# Residue notes: a nanobody on a YjzC family protein

The target is a YjzC family protein from Planctomycetia; the sequence shown may be one domain of it.

Target, numbered sequentially: MSTSTQVRIHTGQPCPASGIYRFDGYLDGTIYPSPLPGEREVALSRPNIAPPIRSANKGCFWLLVRPS

Starting nanobody, also numbered sequentially: QVQLQESGGGLVQAGGSLRLSCAASGRTEDLFLMGWFRQAPGKEREFVTAILWSSGRTNYADSVKGRFTISRDNAKNTAYLQMNSLKPEDTAVYYCAGEGGFSRPDGDNMDYWGQGTQVTVSS

Here is the predicted structure of the unmutated complex.
Amino acid sequence: MSTSTQVRIHTGQPCPASGIYRFDGYLDGTIYPSPLPGEREVALSRPNIAPPIRSANKGCFWLLVRPS
Amino acid sequence: QVQLQESGGGLVQAGGSLRLSCAASGRTEDLFLMGWFRQAPGKEREFVTAILWSSGRTNYADSVKGRFTISRDNAKNTAYLQMNSLKPEDTAVYYCAGEGGFSRPDGDNMDYWGQGTQVTVSS
């Protein structure tokens, strides 16, 4: 039985929980080339819209790593 | 500063398998991504595969999808490349590479490189 549920959202989605989110791959299925260091985590407050990776001009997935 | 050391290369017959290891040492808490590149004689170095260190998300070059699998063991700071169904075209020096700290997005560059390990696939 699975007991683990991580919050994972994508660019353009309202965040369902406030906290620090970490880059978890681009929407196109790639992970390389990497975002700039300052783009690898983002602080979001519910229900702020998850941003893209601006240096790559691409949307991405975001994984909640530190709920607030 | 992260140092990378590859191992596991060698000679194998076509259709065979090899497993490469890449051990990271130094300031490994900053690792963001690790991966493998390869360079055949007379050719440019090419991307093979990468893994996001924290989540395990992976990315593969089309030429190796379904045959190669990258994995990591965060406790040992080690990435592995399982290479199955090897072909003579896979013959190359395989380089472990990593990004950490303050790296720039760049299709061709990684922050850290190993010295390489030779893989030779005979027909």
């Amino acid at each position: 039985m699975s007991t683990s549920t991580q919050v994972r959202i994508h660019t353009g989605q309202p965040c369902p929980a406030s906290g620090i989110y970490r880059f978890d791959g681009y929407l196109d299925g790639t992970i390389y080339p990497s975002p700039l260091p300052g783009e690898r985590e983002v602080a979001l407050s519910r229900p702020n819209i998850a941003p893209p990776i601006r240096s790559a001009n691409k949307g991405c997935f975001w994984l909640l790593v530190r709920p607030s | 500063q992260v140092q990378l050391q590859e191992s596991g290369g060698g000679l194998v017959q076509a259709g065979g398998s090899l497993r490469l290891s890449c051990a990271a040492s130094g300031r490994t808490e900053d690792l963001f991504l690790m991966g493998w590149f390869r360079q055949a004689p007379g050719k440019e170095r090419e991307f093979v595969t990468a893994i996001l260190w924290s989540s395990g998300r992976t990315n593969y070059a089309d030429s190796v999808k379904g045959r190669f699998t990258i994995s990591r063991d965060n406790a040992k700071n080690t990435a592995y490349l399982q290479m199955n169904s090897l072909k003579p075209e896979d013959t190359a020096v395989y380089y472990c590479a990593g990004e950490g700290g303050f790296s720039r997005p760049d299709g061709d560059n990684m922050d850290y490189w190993g010295q390489g390990t030779q893989v030779t696939v005979s027909s």

Every structure and every effect on binding in these notes was computed; none was measured.

## CDR1 and CDR2 against target Phe23 and Asp24

The first variant carried Leu52 to Pro, in CDR2. The substitution is expected to hurt binding badly, so the starting design remained the running best. Leu52 had lain against the target's Phe23, Asp24 and Ile31. No dependable pose came back for the proline variant, so its new contacts are unknown. A likely reason is that proline's small, rigid ring could not replace leucine's longer nonpolar side chain.

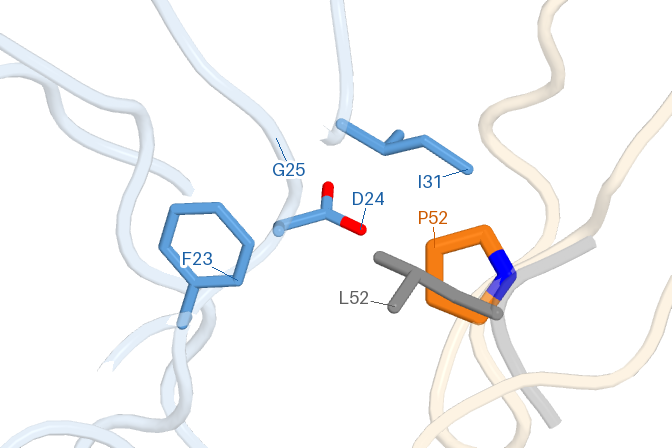
Leu52 to Pro, with the old side chain in gray, the new one in orange and target residues Phe23, Asp24, Gly25 and Ile31 in blue. Here and below, any dashes link polar atoms that lie close in one sampled model; the text goes by what most predictions agree on, which may be fewer bonds.

Next came Phe32 to Leu, in CDR1. This too is expected to hurt, though less severely, and it was not kept. In the running best, Phe32 sat against target residues Phe23, Ser34, Pro35 and Arg40, a broad set of neighbors for one side chain. The leucine variant could not be placed with confidence. Leucine is also nonpolar, but it is smaller and has no aromatic ring, which may be why it fell short.

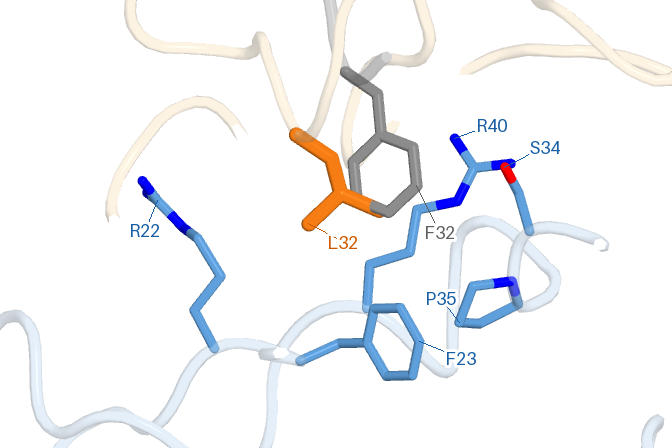
Phe32 to Leu, drawn with target residues Arg22, Phe23, Ser34, Pro35 and Arg40.

The third variant took Arg57 to Tyr, in CDR2. Predicted binding dropped sharply, and the running best was unchanged. Arg57 had formed a salt bridge with the target's Asp24 while also lying near Arg8, a residue of the same charge. The tyrosine variant gave no reliable pose. Tyrosine carries no positive charge to pair with Asp24, and that loss probably outweighed any relief from the crowding of like charges near Arg8.

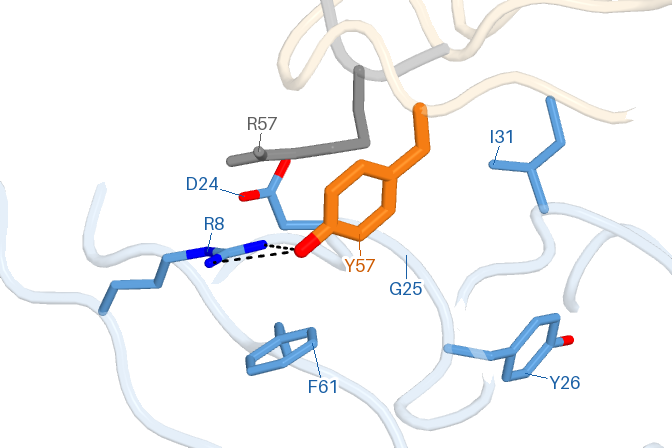
Arg57 to Tyr, drawn with target residues Arg8, Asp24, Gly25, Tyr26, Ile31 and Phe61.

## CDR3 beside target Tyr32 and Ser34

In CDR3, Glu99 was changed to His. The substitution is expected to hurt a great deal, and the running best stood. Glu99 had made a hydrogen bond to the target's Ser34. With histidine there, the prediction did not settle on a trustworthy pose, so whether any bond to Ser34 survived cannot be said. Histidine can form hydrogen bonds too, but it lacks glutamate's negative charge, which may have mattered with the target's Arg40 close by.

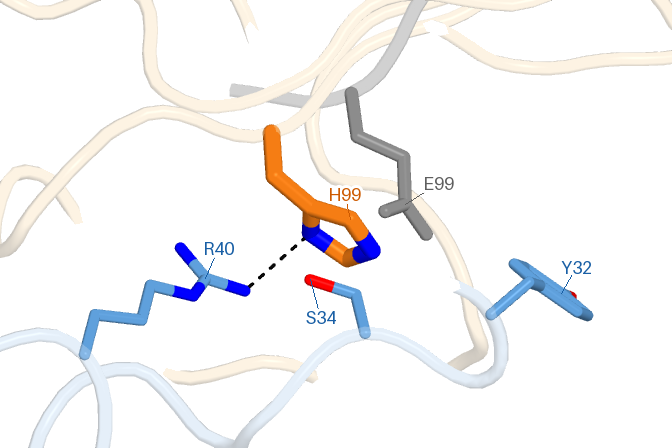
Glu99 to His, drawn with target residues Tyr32, Ser34 and Arg40.

Farther along CDR3, Asp108 was replaced by Pro. This substitution is expected to make almost no difference, and it was not carried forward. Asp108 had made only slight contact with the target's Tyr32. Pro108 lay against Pro33 and made a hydrogen bond to Tyr32 through its own backbone. Those contacts look favorable on paper, yet they brought no predicted gain, and the contacts alone do not explain why.

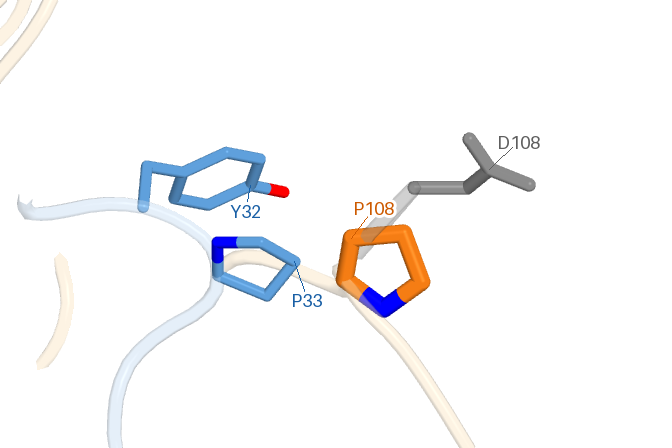
Asp108 to Pro, with the old binder laid onto the new pose and target residues Tyr32 and Pro33 drawn.

## The CDR2 tip beside target Arg22

The following variant had Ser54 to Leu, in CDR2. It is expected to help, and it became the running best. Serine had scarcely met the target's Arg22, whereas Leu54 rested against it. Leucine is larger and less polar than serine, so it can cover the nonpolar part of arginine's long side chain, a plausible source of the predicted gain.

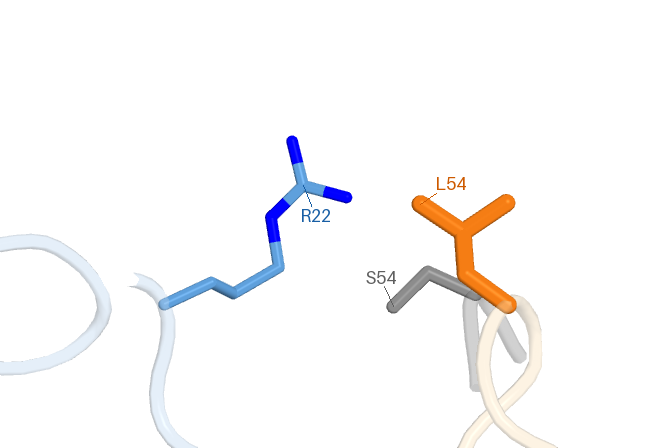
Ser54 to Leu, drawn with target residue Arg22.

The same position was then changed from Leu54 to Gln. Predicted binding weakened, and leucine stayed in the running best. The contact with the target's Arg22 shrank to a slight one, much as it had been with serine. Glutamine is similar to leucine in size but polar, which suggests that a nonpolar surface, and not length alone, is useful here.

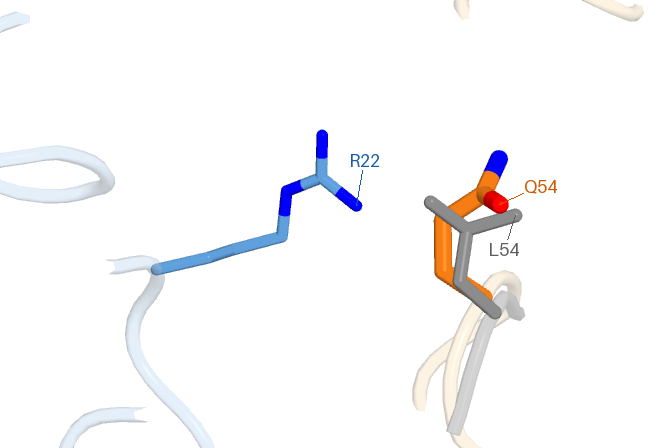
Leu54 to Gln, drawn with target residue Arg22.

Another variant at this site had Leu54 to Pro. It is expected to hurt severely, and the running best kept Leu54. Leucine's contact with the target's Arg22 was the one at stake, and no dependable pose was obtained to show what replaced it. Proline is nonpolar as well, so polarity cannot be the explanation; its shorter reach and rigid ring are likelier causes.

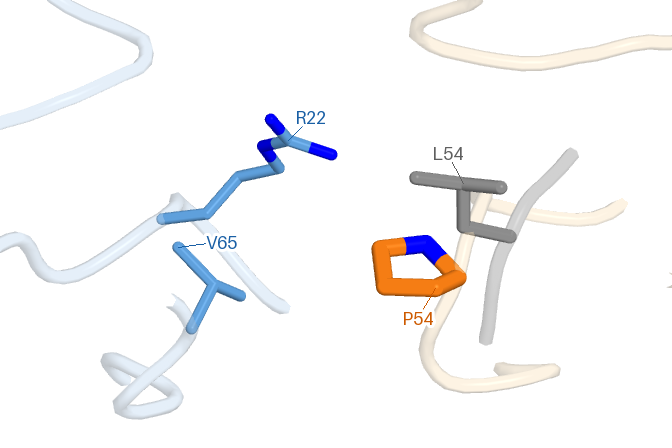
Leu54 to Pro, drawn with target residues Arg22 and Val65.

## CDR1 and CDR2 around target Phe23 and Ile31

Phe32 to Leu was repeated, this time with Leu54 present. The substitution is expected to hurt badly, a larger loss than in the starting design, and it was dropped. Phe32 now lay against the target's Phe23, Pro35 and Arg40. Once more the leucine variant had no confident placement. The result fits the earlier inference that a smaller side chain without a ring fills this site poorly.

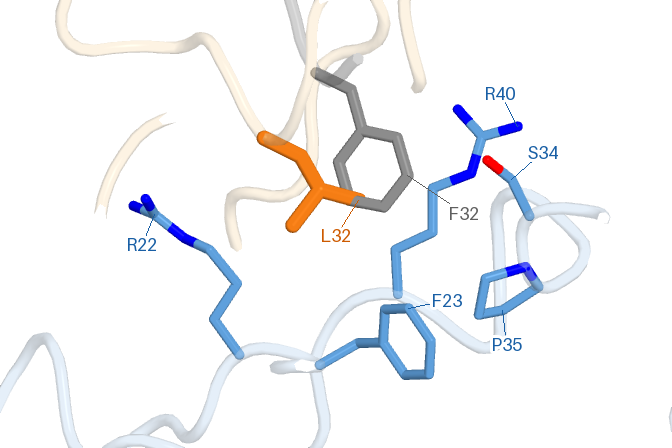
Phe32 to Leu in the Leu54 background, drawn with target residues Arg22, Phe23, Ser34, Pro35 and Arg40.

At Leu52 the next substitution was Leu52 to Phe. A large loss is predicted, so leucine remained. Leu52 still met the target's Phe23, Asp24 and Ile31 in the running best, while the phenylalanine variant produced no pose worth interpreting. Phenylalanine is nonpolar like leucine but bulkier, so the space at this point may be too tight for a ring.

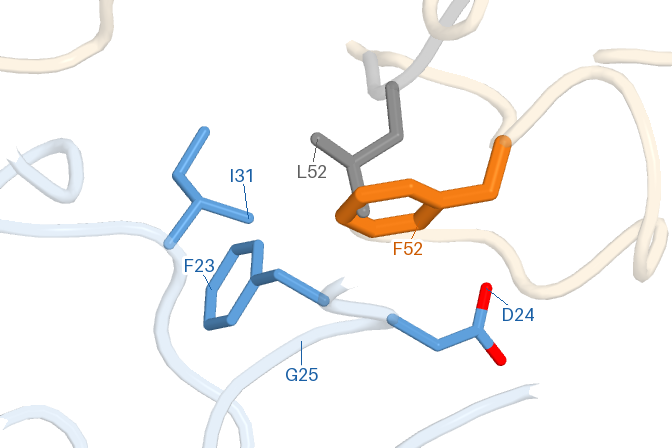
Leu52 to Phe, drawn with target residues Phe23, Asp24, Gly25 and Ile31.

Phe32 to Ile followed in CDR1. It is expected to hurt greatly, and Phe32 was retained. The contacts at risk were again those with the target's Phe23, Pro35 and Arg40, and the isoleucine variant's own contacts could not be determined. Isoleucine, like leucine, is nonpolar but smaller than phenylalanine and not aromatic, so greasiness alone does not seem to be enough here.

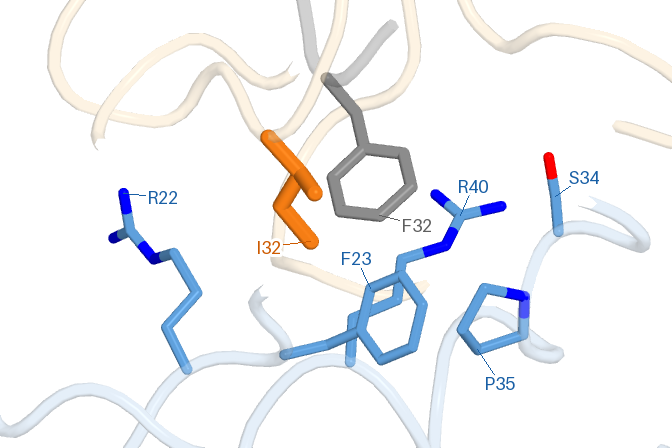
Phe32 to Ile, drawn with target residues Arg22, Phe23, Ser34, Pro35 and Arg40.

In CDR2, Asn59 was changed to Tyr. Binding is expected to suffer heavily, and the running best was left alone. Asn59 had lain against the target's Thr30 and Ile31, and its side chain had hydrogen-bonded to the backbone of Ile31 and Tyr32. Tyr59 kept the first two neighbors and added Gly29, but those hydrogen bonds were gone. Elsewhere, Leu54 reached Leu63, while Leu33 and Ala50 lost Ile31 and Phe37 lost Tyr32. The bulkier tyrosine probably disturbed its surroundings.

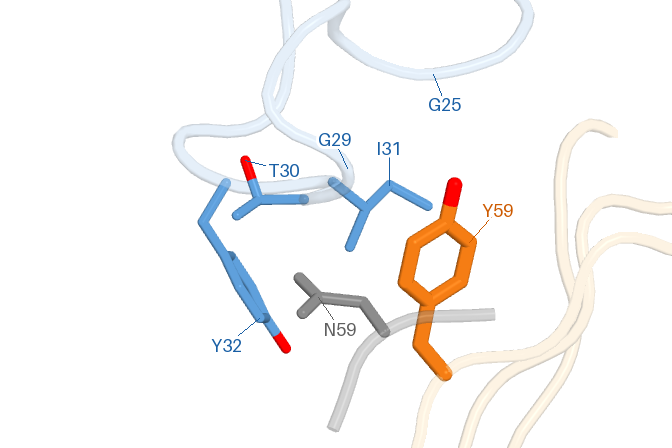
Asn59 to Tyr, drawn with target residues Gly25, Gly29, Thr30, Ile31 and Tyr32.

## CDR3 near target Arg40, and CDR2 on Ile31

The next variant had Gly101 to Leu, in CDR3. It is expected to help and became the running best, now with Leu54 and Leu101. Glycine had made only slight contact with the target's Pro37 and Arg40. Leu101 lay against Arg22, Arg40 and Glu41. Glycine has no side chain to offer, so the added nonpolar surface is a reasonable explanation for the improvement.

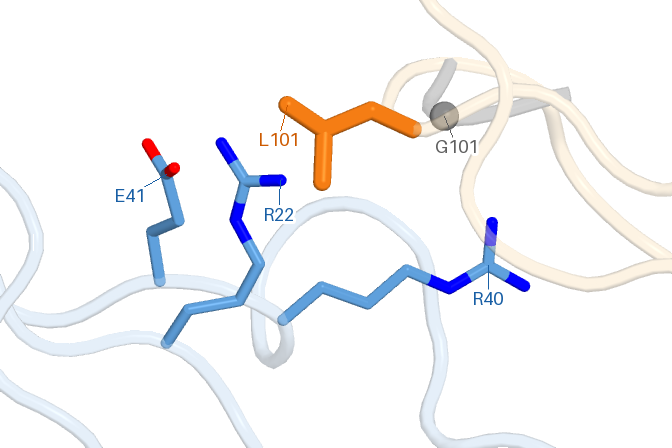
Gly101 to Leu, drawn with target residues Arg22, Arg40 and Glu41.

Ala50 to Lys came next, in CDR2. The substitution is expected to hurt, and alanine was kept. Ala50 had rested against the target's Ile31; Lys50 hardly met it. Leu33 also lost Ile31, and Phe37 and Phe47 lost Tyr32. CDR3 gained some contacts: Leu101 made a backbone hydrogen bond to Arg40, and Pro105 met Ser34 and Leu36. A long, charged side chain probably suits this nonpolar spot poorly.

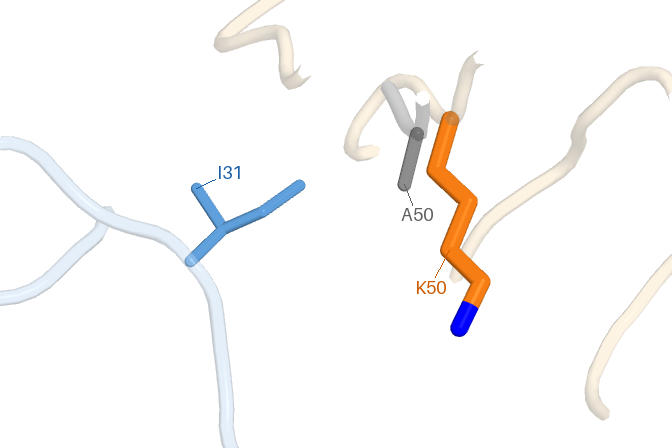
Ala50 to Lys, drawn with target residue Ile31.

Back in CDR3, Gly100 was replaced by Arg. This is expected to help, and Arg100 joined the running best. The residue's recorded contact did not change: before and after, its backbone made a hydrogen bond to the target's Arg40. Around it, Phe102 came to rest against Glu41 and Met110 against Pro37, while Pro105 lost Pro37. The new side chain had no target contact of its own, so the contacts do not clearly explain the gain.

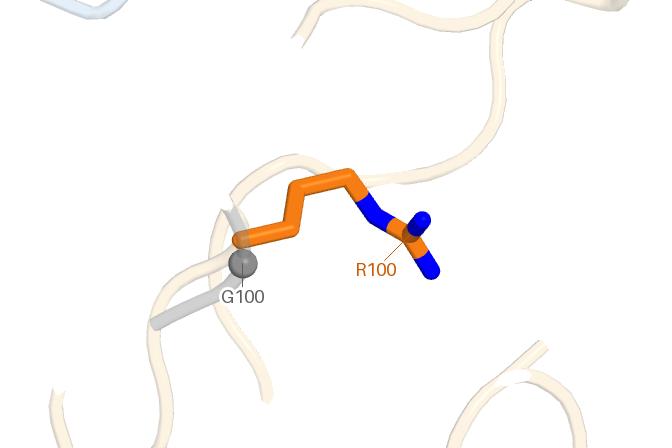
Gly100 to Arg, with no target residue close enough to be drawn.

## CDR2 along target Asp24

Leu52 to Tyr was the next substitution. It is expected to hurt badly, and Leu52 stayed. Tyr52 still met the target's Phe23 and Ile31 but exchanged Asp24 for Gly25. Arg57 gained a hydrogen bond to Asp24's backbone, Leu54 reached Leu63, and Phe47 moved from Tyr32 to Ile31. Phe32 lost Pro35, and Leu33 lost Ile31. The larger, more polar tyrosine probably fitted less well than leucine, shifting its neighbors.

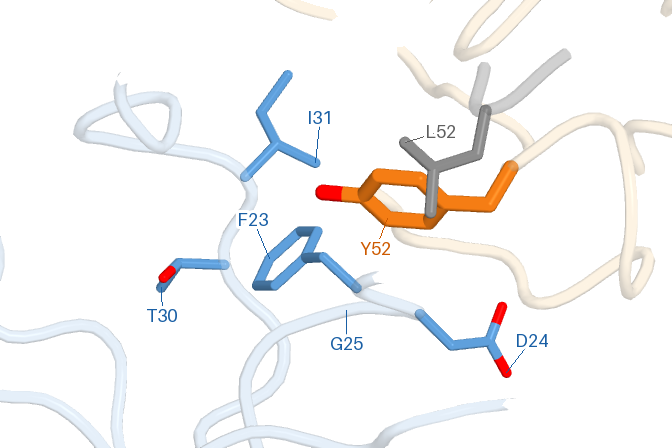
Leu52 to Tyr, drawn with target residues Phe23, Asp24, Gly25, Thr30 and Ile31.

A few residues along, Ser55 was changed to His. A large loss is predicted, and serine was kept. Ser55 had made a hydrogen bond to the target's Asp24. His55 lay against Asp24 and Leu63 without that bond, and Leu33 lost its contact with Ile31. Histidine's bulk appears to have been a poor trade for a small polar side chain that already suited Asp24.

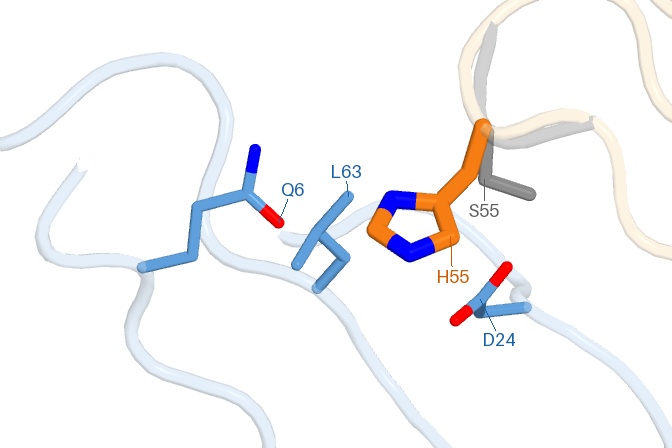
Ser55 to His, drawn with target residues Gln6, Asp24 and Leu63.

## CDR3 beside target Glu41

In CDR3, Leu101 was changed to Val. The expected effect is close to nil, and Leu101 was retained. Leucine had lain against the target's Arg22 and Glu41. Valine kept only Glu41, but Phe32 picked up contact with Arg22. Both side chains are nonpolar, and that gain by Phe32 may have made up for valine's smaller size.

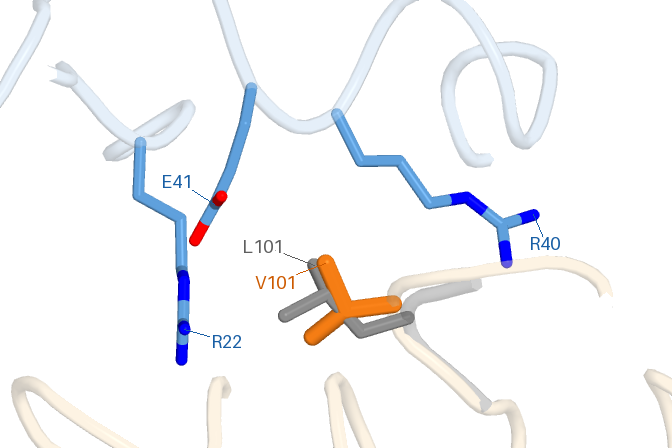
Leu101 to Val, drawn with target residues Arg22, Arg40 and Glu41.

The last variant had Phe102 to Tyr. It is expected to bind about as well as the running best, which was not changed. Phe102 had rested against the target's Glu41; Tyr102 did the same and added a hydrogen bond to it. The extra bond brought no predicted benefit, perhaps because it was offset by the cost of burying a more polar group.

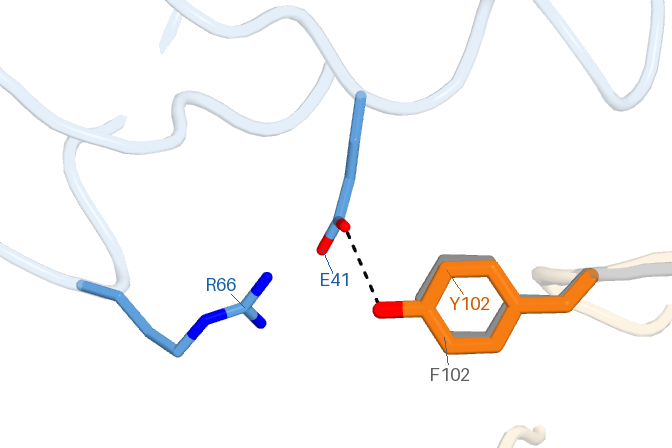
Phe102 to Tyr, drawn with target residues Glu41 and Arg66.

The overall best design was therefore the one with Leu54, Arg100 and Leu101. It is expected to bind far better than the starting nanobody.

Final nanobody: QVQLQESGGGLVQAGGSLRLSCAASGRTEDLFLMGWFRQAPGKEREFVTAILWLSGRTNYADSVKGRFTISRDNAKNTAYLQMNSLKPEDTAVYYCAGERLFSRPDGDNMDYWGQGTQVTVSS

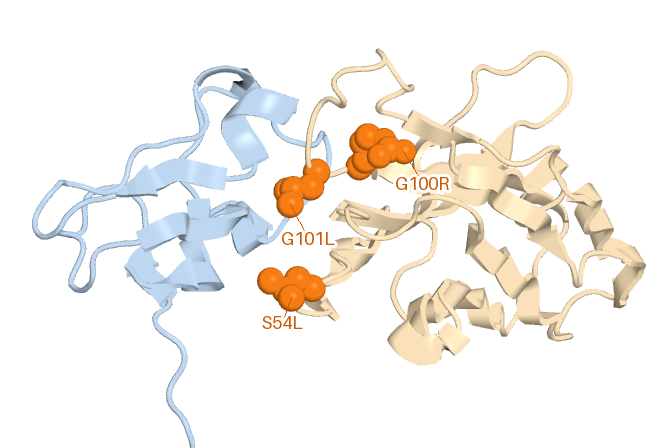
The whole final complex, with the target in pale blue, the binder in pale orange and the side chains that differ from the start as orange spheres.

## What this target wants from a binder

The predictions favor a close-fitting nonpolar core with well-placed polar contacts around it. At position 32, phenylalanine is preferred against the target's Phe23, Pro35 and Arg40; leucine and isoleucine both fell short. Position 52 favors leucine against Phe23, Asp24 and Ile31, with proline, phenylalanine and tyrosine all predicted to be much worse. Position 50 favors small, nonpolar alanine over lysine beside Ile31.

Around Asp24, the predictions favor arginine at 57, for its opposite charge, and small, polar serine at 55. Asn59 should keep its hydrogen bonds to the backbone of Ile31 and Tyr32. Glu99 also looks important: in the final model it bonds to Ser34 and forms a salt bridge with Arg40. Each of these four was tested with only one replacement.

The predicted gains came from positions that had made little use of their side chains. Leucine at 54 covers Arg22 better than serine or glutamine, and a nonpolar residue at 101, leucine or valine, suits the surface near Glu41. Arginine at 100 is favored too, for reasons the contacts leave open. Positions 102 and 108 tolerated the one change tried at each.

What to avoid is bulk at 52, 55 and 59, loss of the ring at 32, loss of charge at 57 and 99, and proline at 52 or 54. A new contact is not a gain in itself: several variants added contacts and were still predicted to bind no better, or much worse.